Scientist: This site on the PX domain of bovine sorting nexin-2 mixes charged side chains with exposed methionines and aromatic rings. How can an antibody Fv cover the greasy patches without burying charges unpaired?

The target sequence is: FDIEIGVSDPEKVGDGMNAYMAYRVTTKTSLSMFSKSEFSVKRRFSDFLGLHSKLASKYLHVGYIVPPAPEKSIVGMTKVKVGKEDSSSTEFVEKRRAALERYLQRTVKHPTLLQDPDLRQFLESSELPR

The starting Fv is: VH: QVQLVQSGAEVKKPGSSVKVSCKASGYTFTFYNMHWVRQAPGQGLEWMGEIIPIYGTTDYNQRFKGRVTITADESTSTAYMELSSLRSEDTAVYYCARNGEYDNLGFQIWGQGTLVTVSS VL: DIVMTQTPLSLSVTPGQPASISCRSSQSLVIGFYGSGLHWYLQKPGQSPQLLIYESSFRASGVPDRFSGSGSGTDFTLKISRVEAEDVGVYYCMQTASSTGTFGQGTKLEIK

Structure prediction before any mutation:
């Protein structure tokens, strides 16, 4: 057990045009390169796309198998309209949450990607990278 | 495959109303928000508002101050934009546009546009 | 409302040469950890706008890799590494970092 990743607690942030869904990314680890053994941050879907873009730009051209980016579209969902209830949005969010979790779980199992400073910053940092 | 098809051009008198339709196909209508954007002749783009079809809730640009009403009919996968109390300055091409899922990652699909001409 | 200012308002480019368009916002467009609520569209003559770049730097599906976006905070740039005849049109930036979306005034690109 070196590192375990969970993606949980989807939460709507903002309203109108600037609304997005934030996810809690929780890391549990015994690896000494991290400052704590358990910590969490909040990330949105496009933050995962940004992480993928950084990793792909560094590693794909040298032949590493970088996990594919999480899908923007979620296929096969059935919408159910229940008054003002958000059941179809809940199904979409849960499928996306699971896909984001799989992406990170695959990524941290790659020894070279795990050592990448952008991945470590994505998992630990609350501050925006400069 | 994914398409937004809008109703045809309209000529209107000042003070009247116009209602433009936008029929969606090739995707699940209620998974995505629908936006309306207009473009006056020779001018730039102006966001008018959006609808979240599953809830029927809307957000409007304050510049239109209750003159715009956006609605949707889920059974026909059609969004509507109605602009009332028309003025000559409302002459424009009106577009519907669909965002990506949930996070507003830009307007990925646009309708063909509907010219509305307001003249006496 | 967030004011979006594009420069230049027009440019004329020899085919095969690079082009660069700047977009500046009156407020920071940072959203989340990496994101910028800033998108680029091209409107070709007689057509609807089409998405080129979303979130400052990600190319939309089907967009050639000669298009790239960069920037964060308040200053953003769209670059075309080699302009082709099909790139003619008006380029718009748009922010979605506030509850009311706004567009830049547009940059007309022509072939000389």
């Amino acid at each position: 057990f070196d590192i375990e990743i969970g993606v949980s607690d989807p939460e709507k942030v903002g309203d109108g045009m600037n609304a997005y869904m934030a996810y809690r990314v929780t890391t549990k680890t015994s690896l000494s390169m991290f400052s704590k053994s358990e910590f969490s941050v909040k990330r949105r879907f496009s933050d995962f796309l940004g992480l993928h873009s950084k990793l792909a730009s560094k590693y794909l051209h040298v032949g590493y198998i970088v996990p594919p980016a999480p899908e923007k579209s979620i296929v096969g969902m059935t919408k159910v309209k229940v008054g003002k209830e958000d059941s179809s949005s809940t199904e979409f969010v849960e499928k996306r949450r699971a896909a984001l979790e799989r992406y990170l779980q695959r990524t941290v199992k790659h020894p070279t990607l795990l050592q990448d400073p952008d991945l470590r910053q994505f998992l630990e940092s609350s501050e925006l990278p400069r | 495959q994914v398409q937004l098809v809008q109703s045809g051009a309209e000529v209107k008198k000042p003070g009247s109303s116009v209602k433009v339709s936008c029929k969606a196909s090739g995707y699940t209508f209620t998974f995505y928000n629908m936006h309306w954007v207009r473009q006056a002749p020779g001018q730039g783009l102006e966001w008018m508002g959006e609808i979240i079809p599953i809830y029927g809730t809307t957000d409007y640009n304050q510049r239109f101050k209750g003159r715009v009403t956006i609605t949707a009919d889920e059974s026909t996968s059609t969004a509507y934009m109605e602009l009332s109390s028309l003025r000559s300055e409302d002459t424009a091409v009106y577009y519907c546009a669909r965002n990506g899922e949930y996070d507003n990652l830009g307007f990925q699909i646009w309708g063909q546009g509907t010219l509305v001409t307001v003249s006496s | 409302d967030i004011v979006m200012t594009q420069t230049p308002l027009s440019l004329s480019v020899t085919p095969g040469q690079p082009a660069s368009i700047s977009c500046r916002s009156s407020q920071s467009l940072v959203i989340g950890f990496y994101g910028s609520g800033l998108h680029w569209y091209l409107q070709k003559p007689g057509q609807s706008p089409q998405l080129l770049i979303y979130e400052s730097s990600f190319r939309a599906s089907g967009v050639p890799d000669r298009f790239s976006g960069s920037g964060s905070g308040t200053d953003f740039t769209l670059k075309i590494s080699r302009v082709e005849a099909e790139d003619v049109g008006v380029y718009y930036c748009m922010q979605t970092a506030s509850s009311t979306g706004t567009f830049g005034q547009g940059t007309k690109l022509e072939i000389k």

Colleague: All the structures and binding effects here are computed, and none is measured. H: and L: mark the heavy and light chains, target residues have no prefix, and numbering is sequential along each chain. Initially, CDR-H3 lies against M21, F92 and R96, CDR-L1 meets the helix around D47, and both chains surround M17. Each variant is compared with the reference, the best design so far.

Scientist: What does L:Y34F do in CDR-L1?

Colleague: It ranks about the same, so tyrosine stays. Phenylalanine keeps the backbone hydrogen bond to D47 and the packing against G50, L51 and K54, while losing F122 and P129.

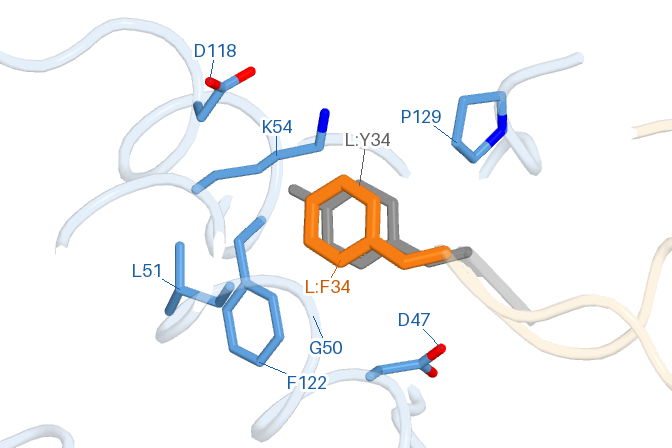
L:Y34F near D47, K54 and F122, with the old side chain gray, the new one orange and target residues blue. Here and below, any dashes link polar atoms that lie close in one sampled model; the text counts only contacts that most of the models share.

Scientist: And H:E101P in CDR-H3?

Colleague: The modelled interaction gets stronger, and this becomes the reference. Both residues rest against F92. Proline may suit that ring better than a carboxylate does, or may stiffen the loop.

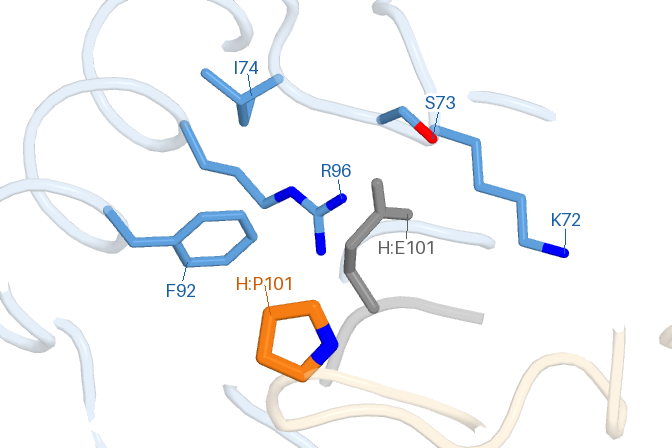
H:E101P beside K72, F92 and R96.

Scientist: What about L:V30R in CDR-L1?

Colleague: Computed binding goes up, so arginine is carried forward. Valine has no consistent contact in the reference, whereas the longer arginine reaches L128. With no salt bridge involved, reach may matter more than charge.

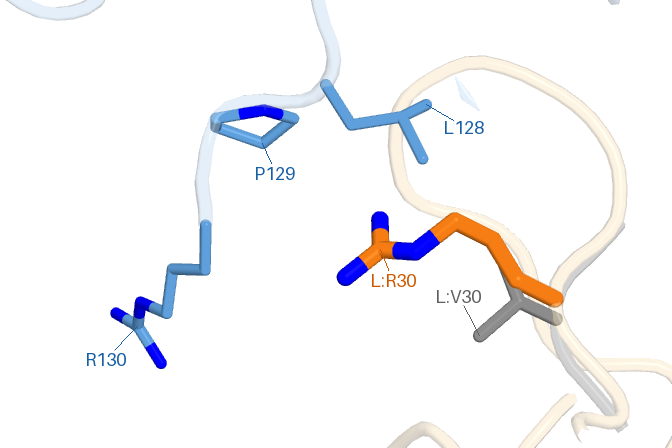
L:V30R near L128, P129 and R130.

Scientist: How does H:Q108D/L:E55Y/L:T96F fare?

Colleague: The ranking holds level, and the reference stands. In CDR-L2, L:Y55 trades a salt bridge with R44 and a hydrogen bond to S46 for contact with L49. Position H:108 still only grazes K72, and L:96 still meets M17.

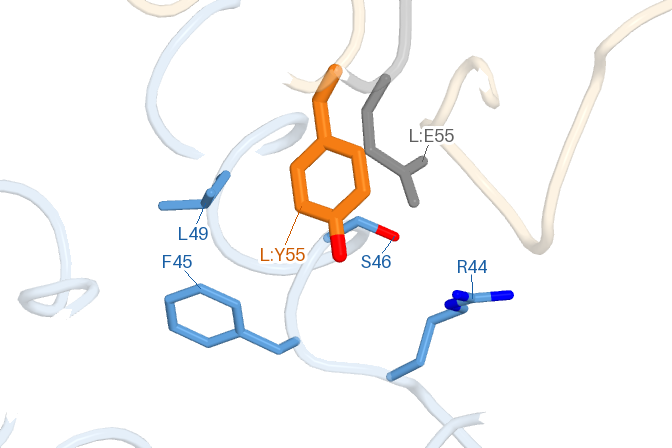
L:E55Y beside R44, S46 and L49.

Scientist: What does L:Y34F do on the current reference?

Colleague: Here it ranks worse and is dropped. The ring keeps its helix contacts and swaps P129 for F122, while the heavy chain loses contacts with M17 and F92. The local changes don't explain why the outcome differs this time.

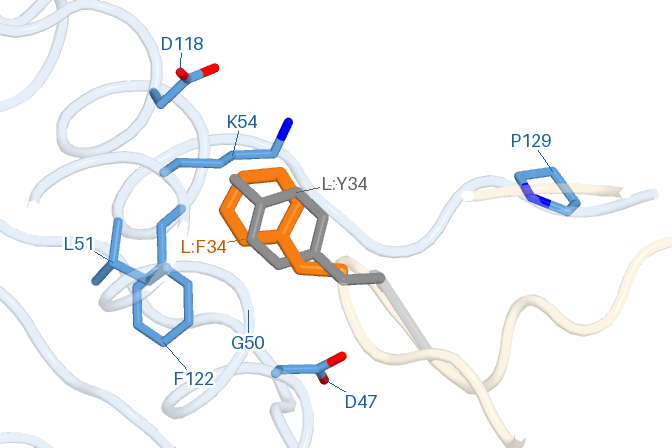
L:Y34F among D47, L51, F122 and P129.

Scientist: And L:I31T in the same loop?

Colleague: It is predicted to be harmless, but is not adopted. Packing against Y20 and R44 gives way to hydrogen bonds with R44, while L:E55 loses its salt bridge to that arginine. These changes may cancel.

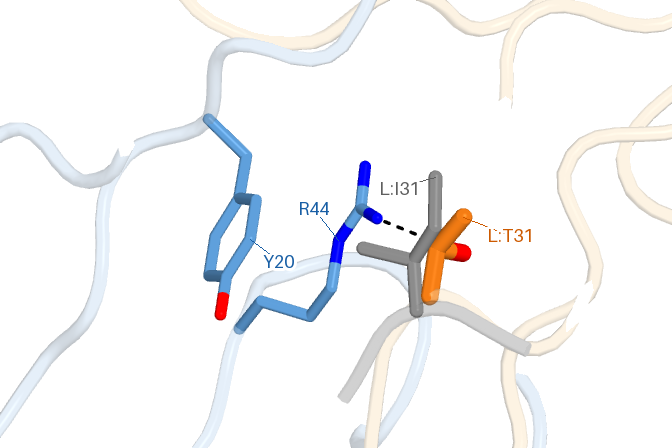
L:I31T beside Y20 and R44.

Scientist: Next door, what about L:G32T?

Colleague: Computed binding goes down, so glycine stays. Where glycine only skims the target, threonine meets R44 and hydrogen-bonds to D47. However, heavy-chain contacts with M17, Y20 and F92 are lost, suggesting that the added bulk disturbs the wider fit.

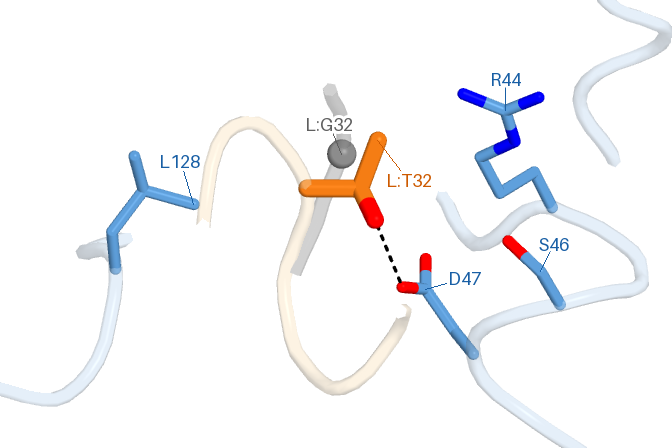
L:G32T near R44, S46 and D47.

Scientist: What happens with H:Y55F in CDR-H2?

Colleague: Computed binding hardly moves, and the reference is unchanged. Tyrosine leans on K12 and phenylalanine finds no lasting partner, so that contact seems dispensable.

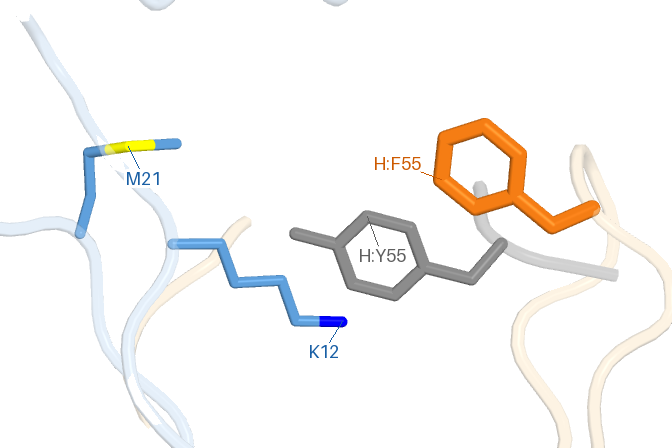
H:Y55F with K12 and M21.

Scientist: And L:Y34G?

Colleague: It ranks slightly worse and is set aside. Glycine gives up the helix packing and the D47 hydrogen bond, and the pose shifts. New heavy-chain contacts with K79, D86 and S89 may cushion the loss.

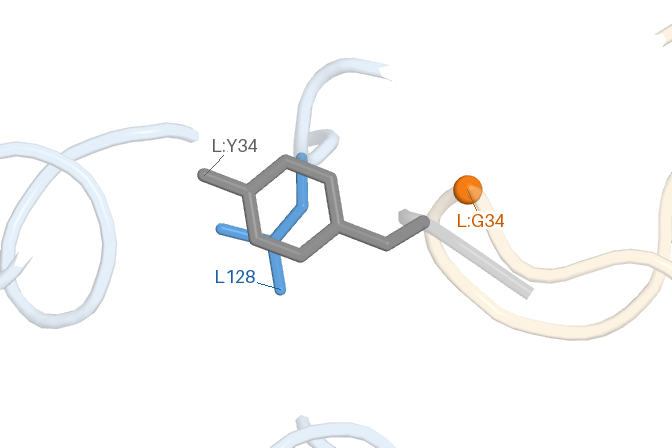
L:Y34G near L128, with the old binder laid onto the new pose.

Scientist: What about H:P101I/H:F107M/L:S99H, across both CDR3 loops?

Colleague: The modelled interaction gets weaker, and none is kept. H:I101 still meets F92, and L:H99 gains G16 and a backbone hydrogen bond with M17, but H:M107 loses the phenylalanine's packing against M17. No single substitution can be blamed.

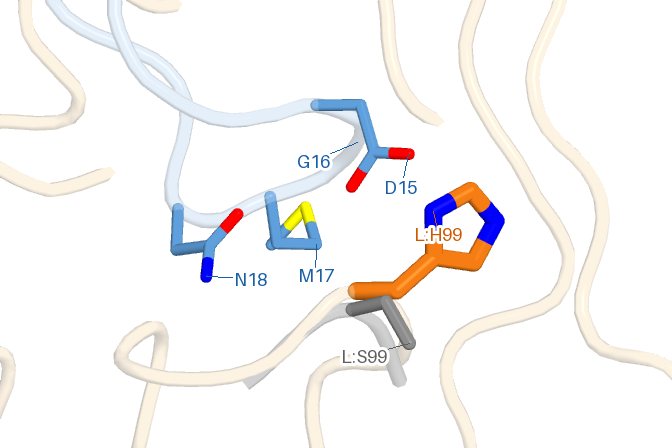
L:S99H beside G16, M17 and N18.

Scientist: How does H:Y55S/L:R30L/L:G32S do?

Colleague: It ranks far worse and is discarded. H:S55 loses K12, L:L30 only brushes L128, and L:S32 presses against R44. The antibody shifts, shedding contacts with M17 and F92. A side chain at L:32 may again contribute, though its effect isn't isolated.

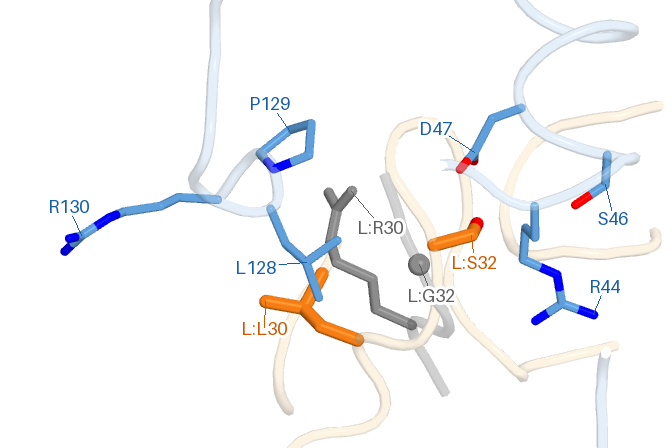
L:G32S and L:R30L near R44, D47 and L128.

Scientist: And H:Y55I/H:Y102F/L:T96S?

Colleague: This variant roughly ties with the reference, which stays. H:F102 retains M21, F92 and V93 and adds a backbone hydrogen bond to M21, so the tyrosine hydroxyl looks optional. L:S96 still touches M17, while H:I55 largely lets go of K12.

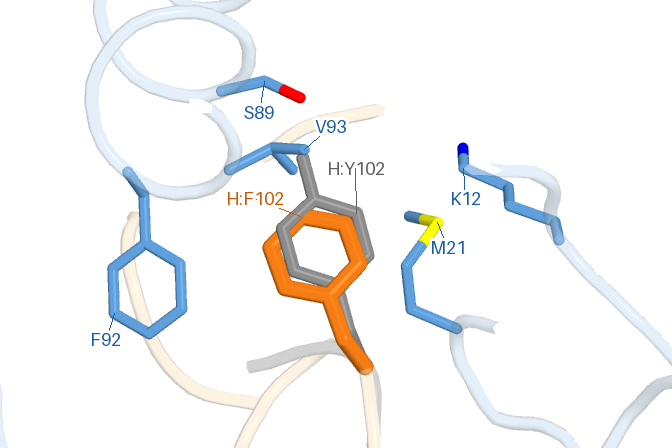
H:Y102F among M21, F92 and V93.

Scientist: What does L:G32Y do?

Colleague: It is predicted to be harmful and is not retained. The ring adds packing against R44 and S46, but CDR-H3 loses its R96 salt bridge and contacts with Y20 and F45. As with threonine, a local gain seems to cost contacts elsewhere.

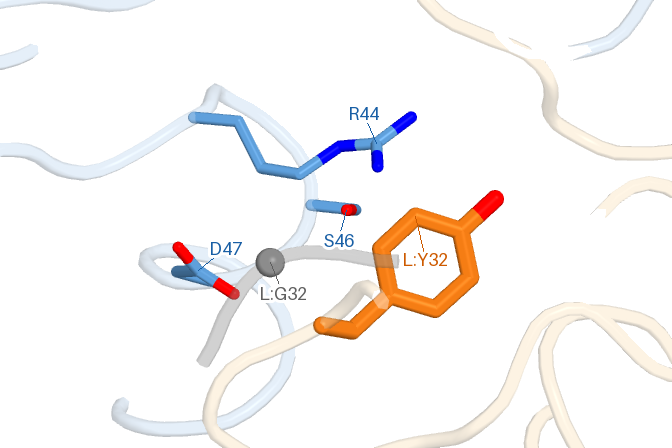
L:G32Y beside R44, S46 and D47.

Scientist: And H:D103I in CDR-H3?

Colleague: By the model, it is far less likely to bind, so aspartate stays. Aspartate pairs with both R44 and R96 and hydrogen-bonds to the M21 backbone. Isoleucine merely rests against M21 and R96, probably leaving their basic surroundings short of a countercharge.

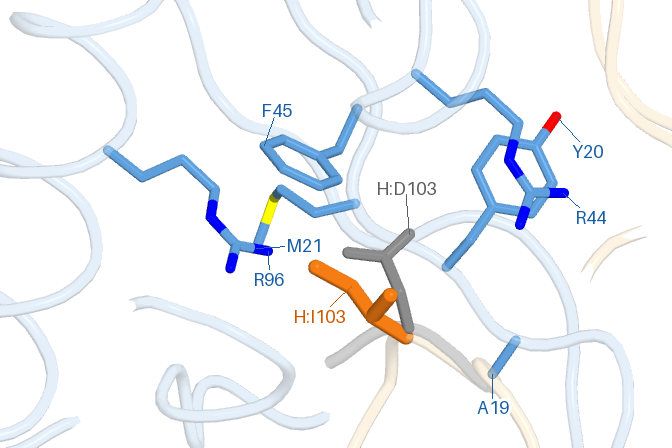
H:D103I among M21, R44 and R96.

Scientist: What about L:Y34L?

Colleague: Computed binding falls, and tyrosine remains. Leucine keeps the backbone hydrogen bond and touches G50, L51 and K54, but loses packing with D47 and P129. It may fit this surface less well.

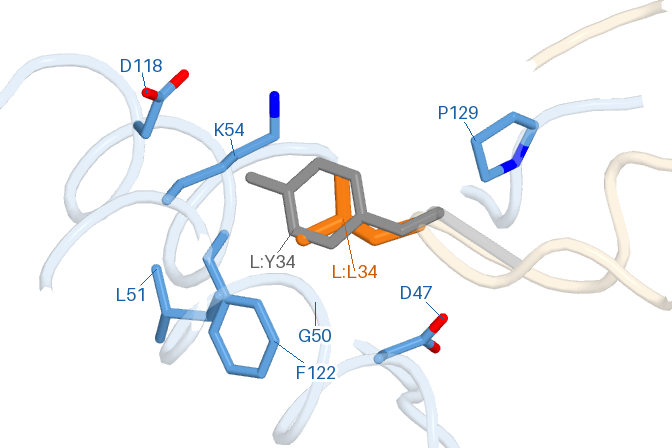
L:Y34L near D47, L51, K54 and P129.

Scientist: How does H:Y55F/H:P101G/H:Y102F compare?

Colleague: It ranks about level and is not adopted. H:F55 keeps K12, H:G101 scarcely reaches F92, and H:F102 exchanges F92 and V93 for K12, A19 and Y20. The new contacts may offset the losses.

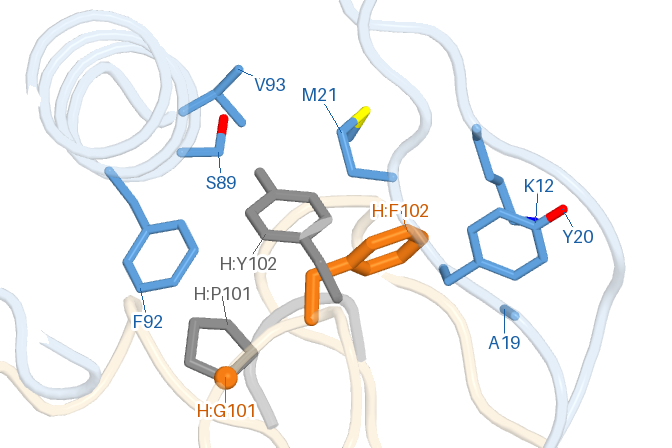
H:Y102F and H:P101G near Y20, M21 and F92.

Scientist: And L:I31T/L:G35S/L:T96S?

Colleague: The modelled interaction gets slightly stronger, making this the reference. In CDR-L1, L:S35 hydrogen-bonds to S46 and D47, which glycine hardly reaches. L:T31 trades packing for a backbone hydrogen bond to R44, and L:S96 keeps M17. L:S35 is a plausible contributor, but no variant isolates it.

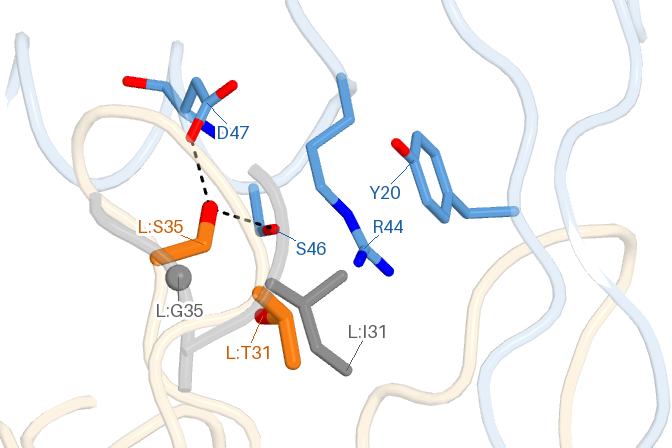
L:G35S and L:I31T beside R44, S46 and D47.

Scientist: What happens with H:D103F/H:N104Q/L:R30M?

Colleague: Computed binding drops, so the reference holds. H:F103 forfeits both arginine salt bridges, and L:M30 loses the grip on L128 and P129. New hydrogen bonds from H:Q104 to the M17 and A19 backbone apparently cannot compensate.

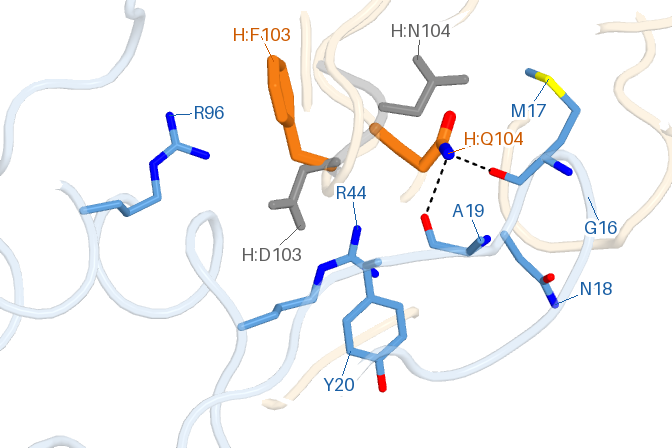
H:D103F and H:N104Q near M17, A19, R44 and R96.

Scientist: And H:E50T/H:Y102W/H:N104T?

Colleague: The ranking is essentially unchanged, and none is carried forward. H:W102 keeps the tyrosine's partners, adding S89 and a backbone hydrogen bond to M21, and H:T104 settles against M17. Against that, H:T50 in CDR-H2 loses the glutamate's hydrogen bond to M17, and the R96 salt bridge disappears.

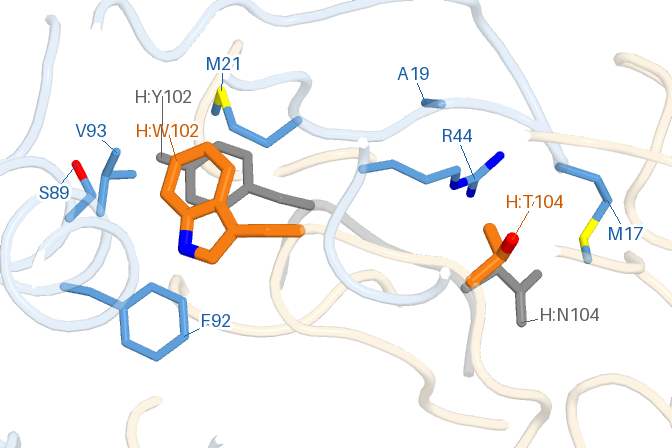
H:Y102W and H:N104T among M17, M21, S89 and F92.

Scientist: Which design is best overall?

Colleague: The one carrying H:E101P/L:V30R/L:I31T/L:G35S/L:T96S. It ranks far better than the start, and its interface is predicted with confidence.

Its sequence is: VH: QVQLVQSGAEVKKPGSSVKVSCKASGYTFTFYNMHWVRQAPGQGLEWMGEIIPIYGTTDYNQRFKGRVTITADESTSTAYMELSSLRSEDTAVYYCARNGPYDNLGFQIWGQGTLVTVSS VL: DIVMTQTPLSLSVTPGQPASISCRSSQSLRTGFYSSGLHWYLQKPGQSPQLLIYESSFRASGVPDRFSGSGSGTDFTLKISRVEAEDVGVYYCMQSASSTGTFGQGTKLEIK

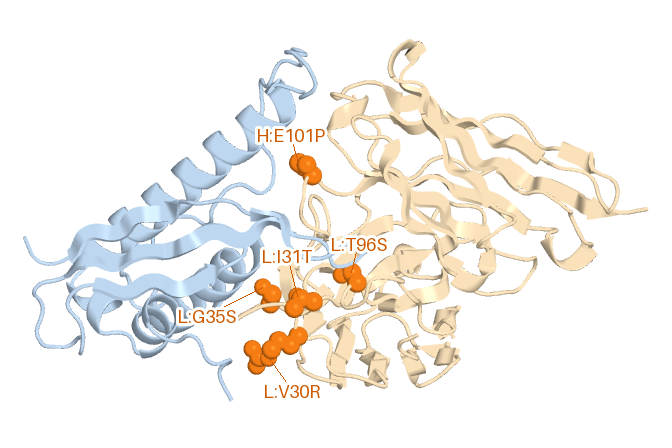
The final complex, with the target pale blue, the binder pale orange and side chains that differ from the start as orange spheres.

Scientist: So what does this target want from a binder?

Colleague: In CDR-H3, the predictions favor aspartate at H:103 to pair with R44 and R96, and proline over glutamate at H:101 beside F92. An aromatic ring at H:102 covers M21 and its neighbors, with phenylalanine and tryptophan tolerated in combinations. H:H35, H:W47, H:F107 and CDR-L3 enclose M17, while H:55 and L:96 appear permissive.

In CDR-L1, they favor arginine at L:30 reaching L128, and tyrosine at L:34 along the D47 helix, beside the extensively packed L:F33. A small hydrogen-bonding side chain at L:35 may suit S46 and D47. They argue against a hydrophobic residue at H:103 and against replacing glycine at L:32, where extra local contacts come with losses across the interface.